Editing a minibinder against a Nocardia helix-turn-helix transcriptional regulator

The target is a helix-turn-helix transcriptional regulator from Nocardia, possibly one domain of it: MVDATPTPPPDAPPLTTSEIAQRYGRALNTVQKHWVTHQDWPAPVGKRGRWKVYDAAAVDAVVRALFVPEASEPTGNPDELLTRAEVAAYRGIAESTLRSYITRGQFIEPDDTTGGVDRWRRSTLDAHPPTRRRRATRADR

The starting binder: NNNDYMRRLTVKIRRLKGGRLLVRVFDPHGRELSAVEMRERAARIYVRALREQGYNVTIVELPPQ

Modelled complex:
Amino acid sequence: MVDATPTPPPDAPPLTTSEIAQRYGRALNTVQKHWVTHQDWPAPVGKRGRWKVYDAAAVDAVVRALFVPEASEPTGNPDELLTRAEVAAYRGIAESTLRSYITRGQFIEPDDTTGGVDRWRRSTLDAHPPTRRRRATRADR
Amino acid sequence: NNNDYMRRLTVKIRRLKGGRLLVRVFDPHGRELSAVEMRERAARIYVRALREQGYNVTIVELPPQ
Repeated sequence: MVDATPTPPPDAPPLTTSEIAQRYGRALNTVQKHWVTHQDWPAPVGKRGRWKVYDAAAVDAVVRALFVPEASEPTGNPDELLTRAEVAAYRGIAESTLRSYITRGQFIEPDDTTGGVDRWRRSTLDAHPPTRRRRATRADR
Repeated sequence: NNNDYMRRLTVKIRRLKGGRLLVRVFDPHGRELSAVEMRERAARIYVRALREQGYNVTIVELPPQ
């Protein structure tokens, strides 16, 4: 569970995608296809054998911001407006996955479109939870 | 006040081509702990995450490459 995982220090050993998947309780395929392909994903810092390795603290920051909401985020404000990227992070899914849902008409309408930027209230997101859980890694549901 | 010397970090940021930044993190002794290319948004997230961990982060912006 990402929300229970401590943020690694900046000098922590770098991680492979397999180690990232294990650390955040996600399938390796999810990391390889949806996380590392994101435009904001950090560049590799080297290789261990043939495997690219990534800075652990940089990965944690990106994962928490983009793929899982900050753990137990105490912002608490139900009227806070979230952009598409923030919504994806809040729901623990890739922004590209969310964009696909929006394109297919399978996501909540924005609460605000000022300046051509779609935003959703956190309270709106909480009132319309996903019909399927975004994390299939727990032992059961 | 230097009561938290070991939690001090210097983050040197250099703008690269293509909207990316080179983000280098140093300890108080000048040892490089990390060097990562990332977009500006990811860098902001990273610096904020370091500060939320309790690090005293000083940012140094370098001239573009």

All structures, and the effect of every edit, come from computational prediction rather than measurement.

Problem: What happens when the binder takes V to Y at position 25, in its second strand, together with E to N at position 52, in its helix?

Solution: Predicted binding is weaker, so the starting binder remains the parent sequence. V25 only grazes target P10, and E52 has no lasting contact. The variant cannot be placed reliably on the target, and neither edit can be blamed alone.

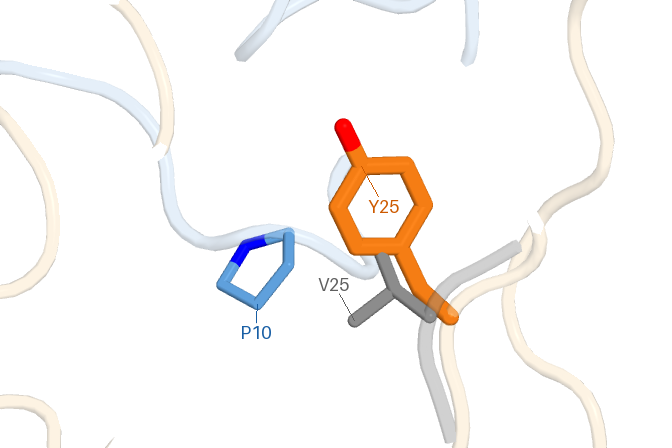
V to Y at position 25, overlaid on the parent pose near target P10, with the old side chain gray, the new one orange and target residues blue. Dashes in these pictures mark polar contacts in a single prediction; only those that persist from model to model count as bonds in the text.

Problem: How does A to R at helix position 42 fare?

Solution: It weakens predicted binding. A42 lightly touches target V62, whereas the variant has no dependable placement. A long, charged side chain may not fit where a methyl group sat.

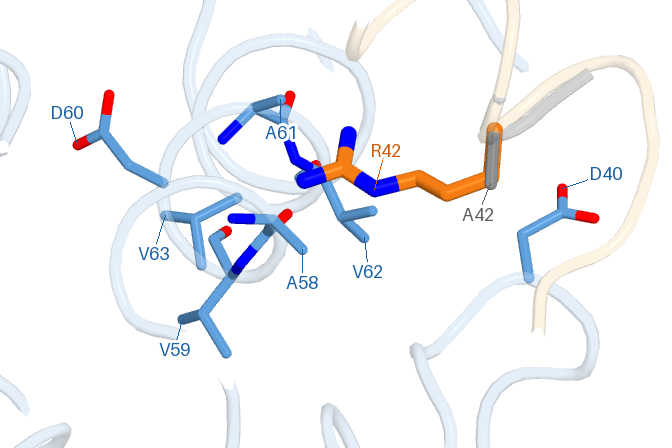
A to R at position 42, overlaid on the parent pose near target D40, A61 and V62.

Problem: What about R to H at loop position 39, with Q to K at helix position 53?

Solution: The pair is predicted to bind more weakly. Binder R39 brushes target Q39 and D40, and binder Q53 rests against target T7. The variant's placement is uncertain, and the two effects cannot be separated.

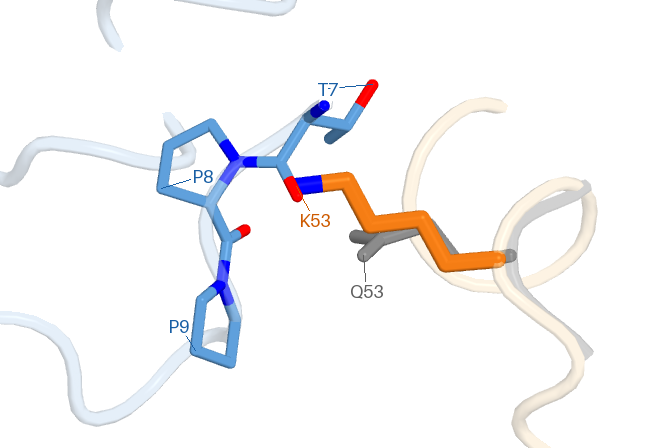
Q to K at position 53, overlaid on the parent pose near target T7, P8 and P9.

Problem: What does Q to R at position 53 do alone?

Solution: Predicted binding weakens, with no clear bound arrangement. Both variants with a positive charge here lose ground, suggesting that neutral glutamine suits target T7 better.

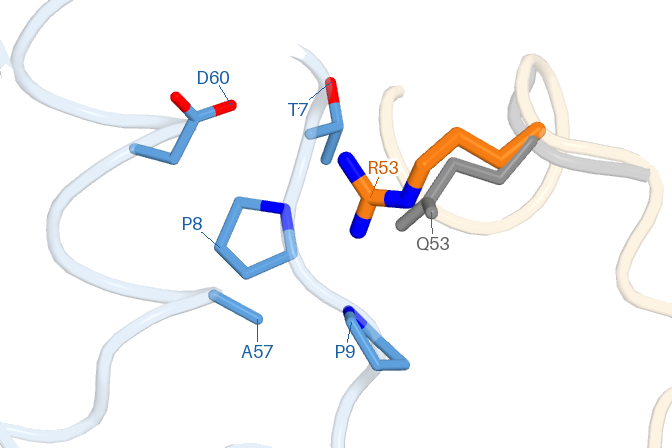
Q to R at position 53, overlaid on the parent pose near target T7, A57 and D60.

Problem: What follows from S to F at position 34, in the third strand?

Solution: Weaker binding is predicted. S34 hydrogen bonds to target D55, which a phenyl ring cannot do. Bulk may also matter, though the variant's contacts are too uncertain to tell.

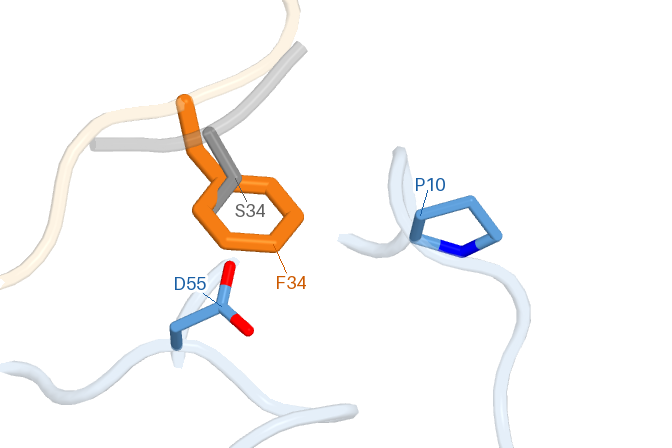
S to F at position 34, overlaid on the parent pose near target P10 and D55.

Problem: How does R to E at helix position 41 affect the design?

Solution: Predicted binding is weaker. R41 has no persistent target contact, and the variant finds no convincing pose. Glutamate might be repelled by nearby target D40.

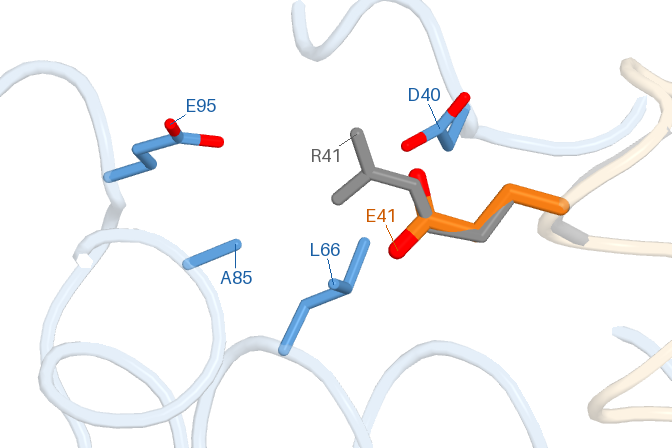
R to E at position 41, overlaid on the parent pose near target D40, L66 and E95.

Problem: And R to K at loop position 39?

Solution: Modelled binding weakens, and the pose becomes uncertain. Lysine keeps the positive charge, and arginine's faint contacts with target Q39 and D40 do not explain the loss.

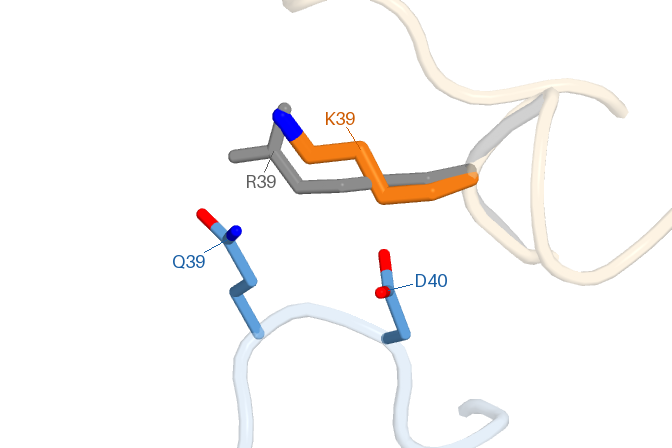
R to K at position 39, overlaid on the parent pose near target Q39 and D40.

Problem: What comes of R to S at position 41, together with E to Y at position 61, in the fourth strand?

Solution: Predicted binding is much stronger, and both edits enter the parent sequence. Unlike arginine, S41 hydrogen bonds to target D40, while binder position 61 has no steady contact before or after. In the helix, I45 gains packing against target L66, and A49 against target A61. The binder's S34 loses its bond to target D55, and its Y46 and L50 lose packing on target A61 and P10, respectively. A shorter residue at 41 may let the helix settle differently, but neither edit can be credited alone.

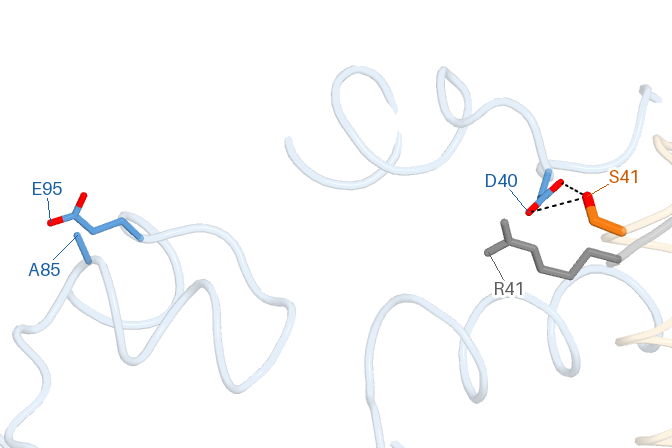
R to S at position 41, with target D40, A85 and E95.

Problem: How does the helix respond to A to V at position 49?

Solution: Predicted binding becomes much weaker. Valine still meets target A61, and binder Q53 even gains a hydrogen bond to target T7. The branched side chain may be too bulky for this close approach, and it favors a helix less than alanine does.

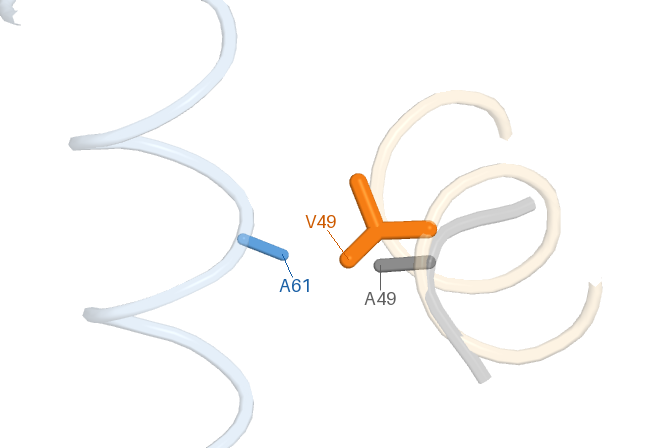
A to V at position 49, with target A61.

Problem: What is the effect of S to G at position 41?

Solution: Predicted binding is stronger, and G41 is carried forward. The serine's hydrogen bond goes and glycine only skims target D40, but the backbone of binder A42 now bonds to that aspartate. Removing the side chain plausibly lets it approach the helix backbone.

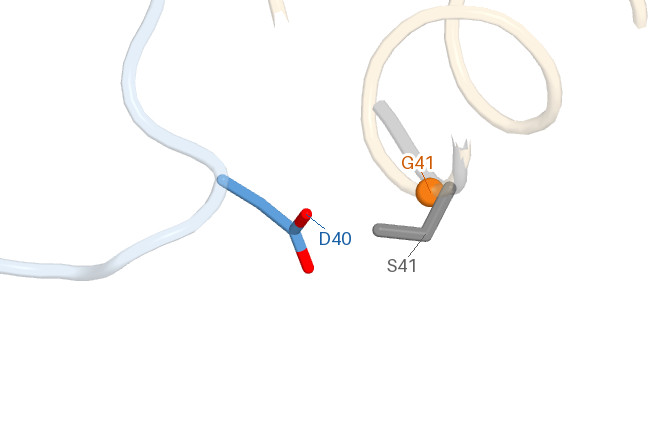
S to G at position 41, with target D40.

Problem: What happens with L to Y at position 33, in the third strand?

Solution: Much weaker binding is predicted. Leucine lies against target P10 and D11, whereas tyrosine moves to P9. The binder's M6 and L9 gain packing on target P6 and P9, respectively, and its S34 regains the bond to target D55. However, binder V36 leaves target V45, and binder Q53 leaves target T7. The larger ring seems to shift the interface into a poorer fit.

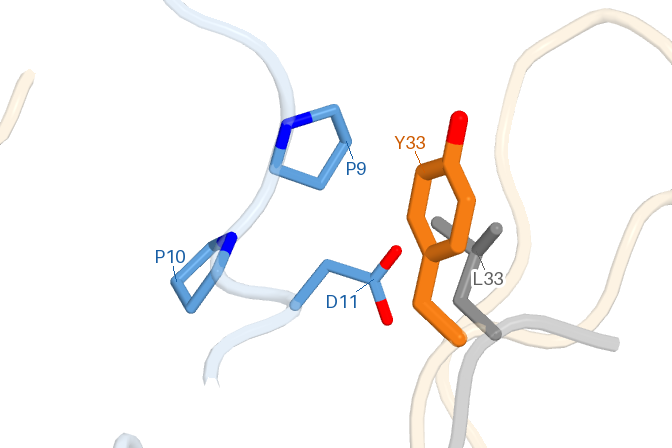
L to Y at position 33, with target P9, P10 and D11.

Problem: What about S to R at neighboring position 34?

Solution: Predicted binding weakens sharply, leaving no trustworthy pose. In this parent sequence, S34 only grazes target P10 and D55. Since phenylalanine also fares poorly, small size probably matters more than a charge complementary to the aspartate.

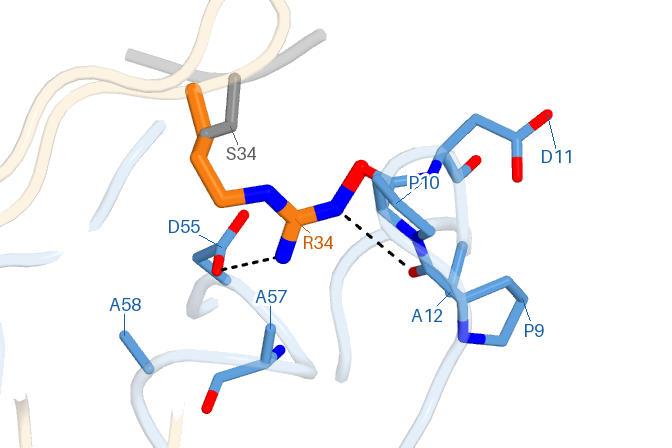
S to R at position 34, with target P10, D11, D55 and A57.

Problem: How does E to S at position 37, in the same strand, turn out?

Solution: Predicted binding is about the same, and the edit is not kept. Either residue bonds through its backbone to the backbone of target A43, which needs no particular side chain. New packing of binder M38 on target P42 brings no evident benefit.

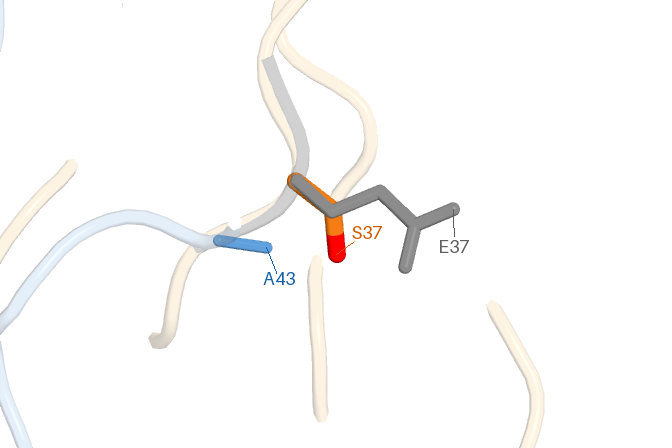
E to S at position 37, with target A43.

Problem: What does G to N at position 41 do?

Solution: It leaves predicted binding essentially unchanged, so G41 stays. Asparagine packs against target D40 and hydrogen bonds to it, but the backbone bond from binder A42 disappears. One way of holding the aspartate appears to replace another.

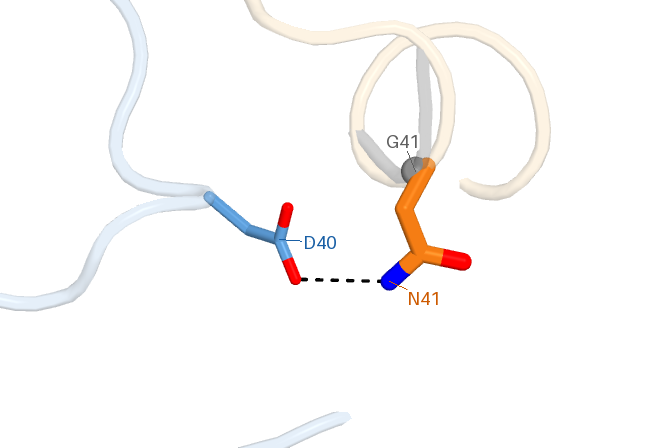
G to N at position 41, with target D40.

Problem: What follows from E to Q at position 37?

Solution: Predicted binding strengthens, and Q37 joins the parent sequence. The backbone bond to target A43 persists, so the contacts do not explain the gain. Losing the negative charge cannot be the whole reason, because serine removes it too.

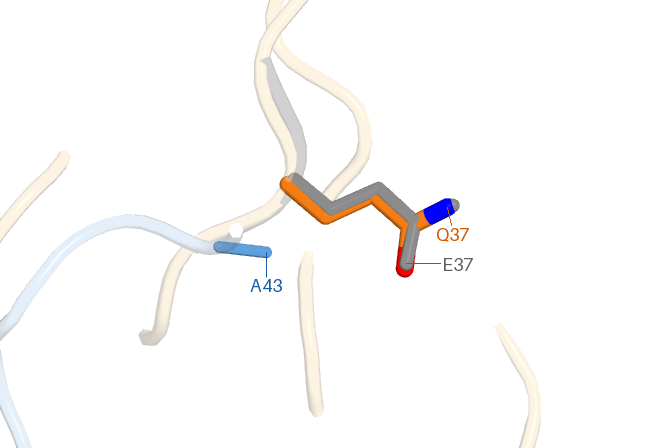
E to Q at position 37, with target A43.

Problem: How does R to Q at loop position 39 fare?

Solution: Predicted binding holds level, and R39 is retained. Arginine packs against target Q39, while glutamine only brushes target Q39 and D40. Neither that packing nor the charge seems essential in this parent sequence.

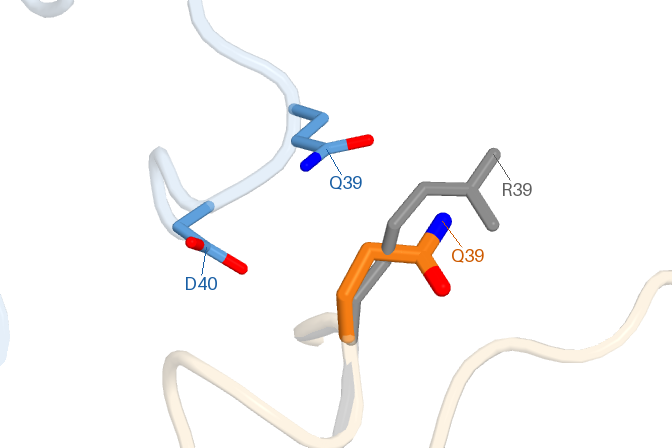
R to Q at position 39, with target Q39 and D40.

Problem: What comes of R to W at position 20, in the second strand?

Solution: There is no appreciable change in predicted binding, and R20 stays. Arginine skims target Q39, W41 and A43, and tryptophan only A43, while binder V36 loses its packing on target P42. Position 20 appears peripheral, offering a large ring little to bury against.

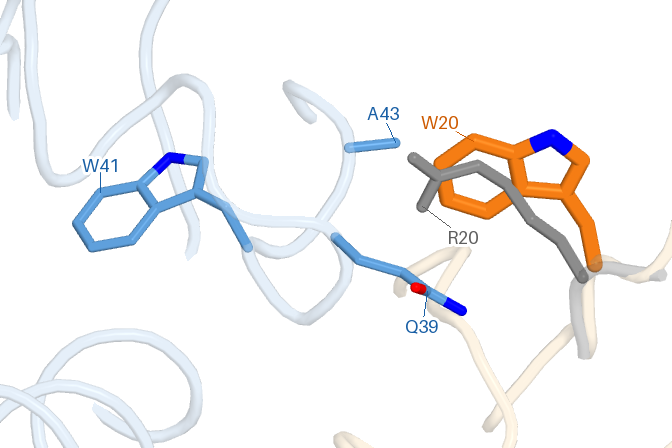
R to W at position 20, with target Q39, W41 and A43.

Problem: What happens with A to G at helix position 49?

Solution: Predicted binding is far weaker. Alanine's methyl group rests on target A61, and glycine loses that contact. Its flexibility may also loosen the helix.

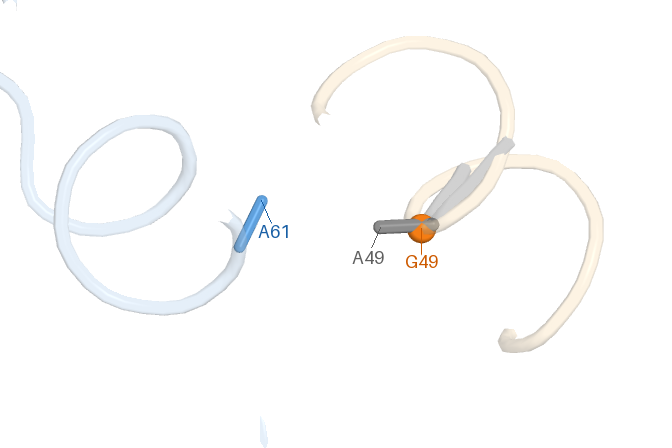
A to G at position 49, with target A61.

Problem: And A to S at position 49?

Solution: Predicted binding is comparable, so A49 remains. Serine is close to alanine in size and preserves the packing on target A61. Alongside valine and glycine, this suggests that the site needs a side chain, but a small one.

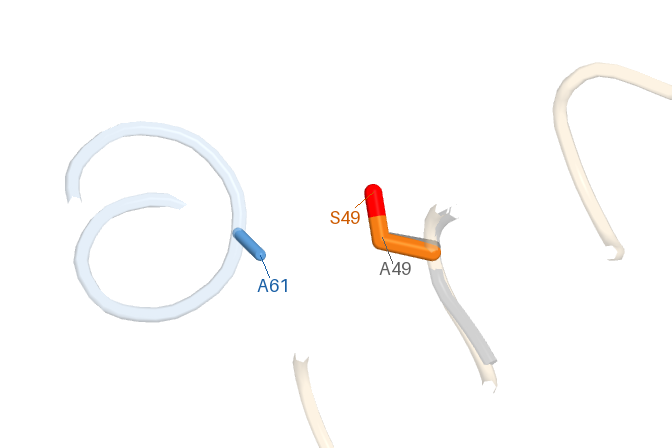
A to S at position 49, with target A61.

The best design carries E to Q at position 37, R to G at position 41 and E to Y at position 61. It has a confidently modelled interface and much stronger predicted binding than the starting binder.

Its sequence: NNNDYMRRLTVKIRRLKGGRLLVRVFDPHGRELSAVQMREGAARIYVRALREQGYNVTIVYLPPQ

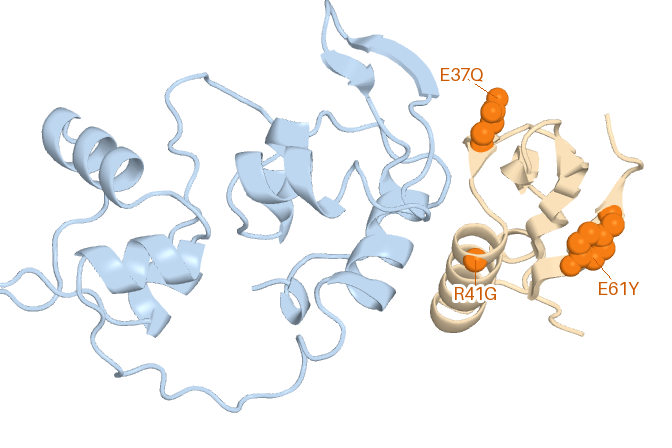
The whole final complex, with the target pale blue, the binder pale orange and side chains that differ from the start as orange spheres.

Against this target, the predictions favor a binder that fits closely through a strand and a helix. On the strand, aliphatic L33 covers target P10 and D11, and V36 meets target P42, V45 and D55. Position 37, best as glutamine, pairs backbones with target A43. On the helix, hydrophobic I45 lies against target A61, A65 and L66, and aromatic Y46 against target A57 and A58, while neutral Q53 meets target T7. From the binder's loops, R39 reaches target Q39, and Y55 rests on target P10. Binder positions 36, 45, 46 and 55 are never varied, so their roles rest on modelled contacts alone.

The predictions also favor glycine or asparagine at binder position 41, each allowing a hydrogen bond to target D40, along with serine at 34, alanine at 42, and alanine or serine at 49. They argue against tyrosine at 33, bulky residues at 34, lysine at 39, glutamate at 41, arginine at 42 or 53, and valine or glycine at 49.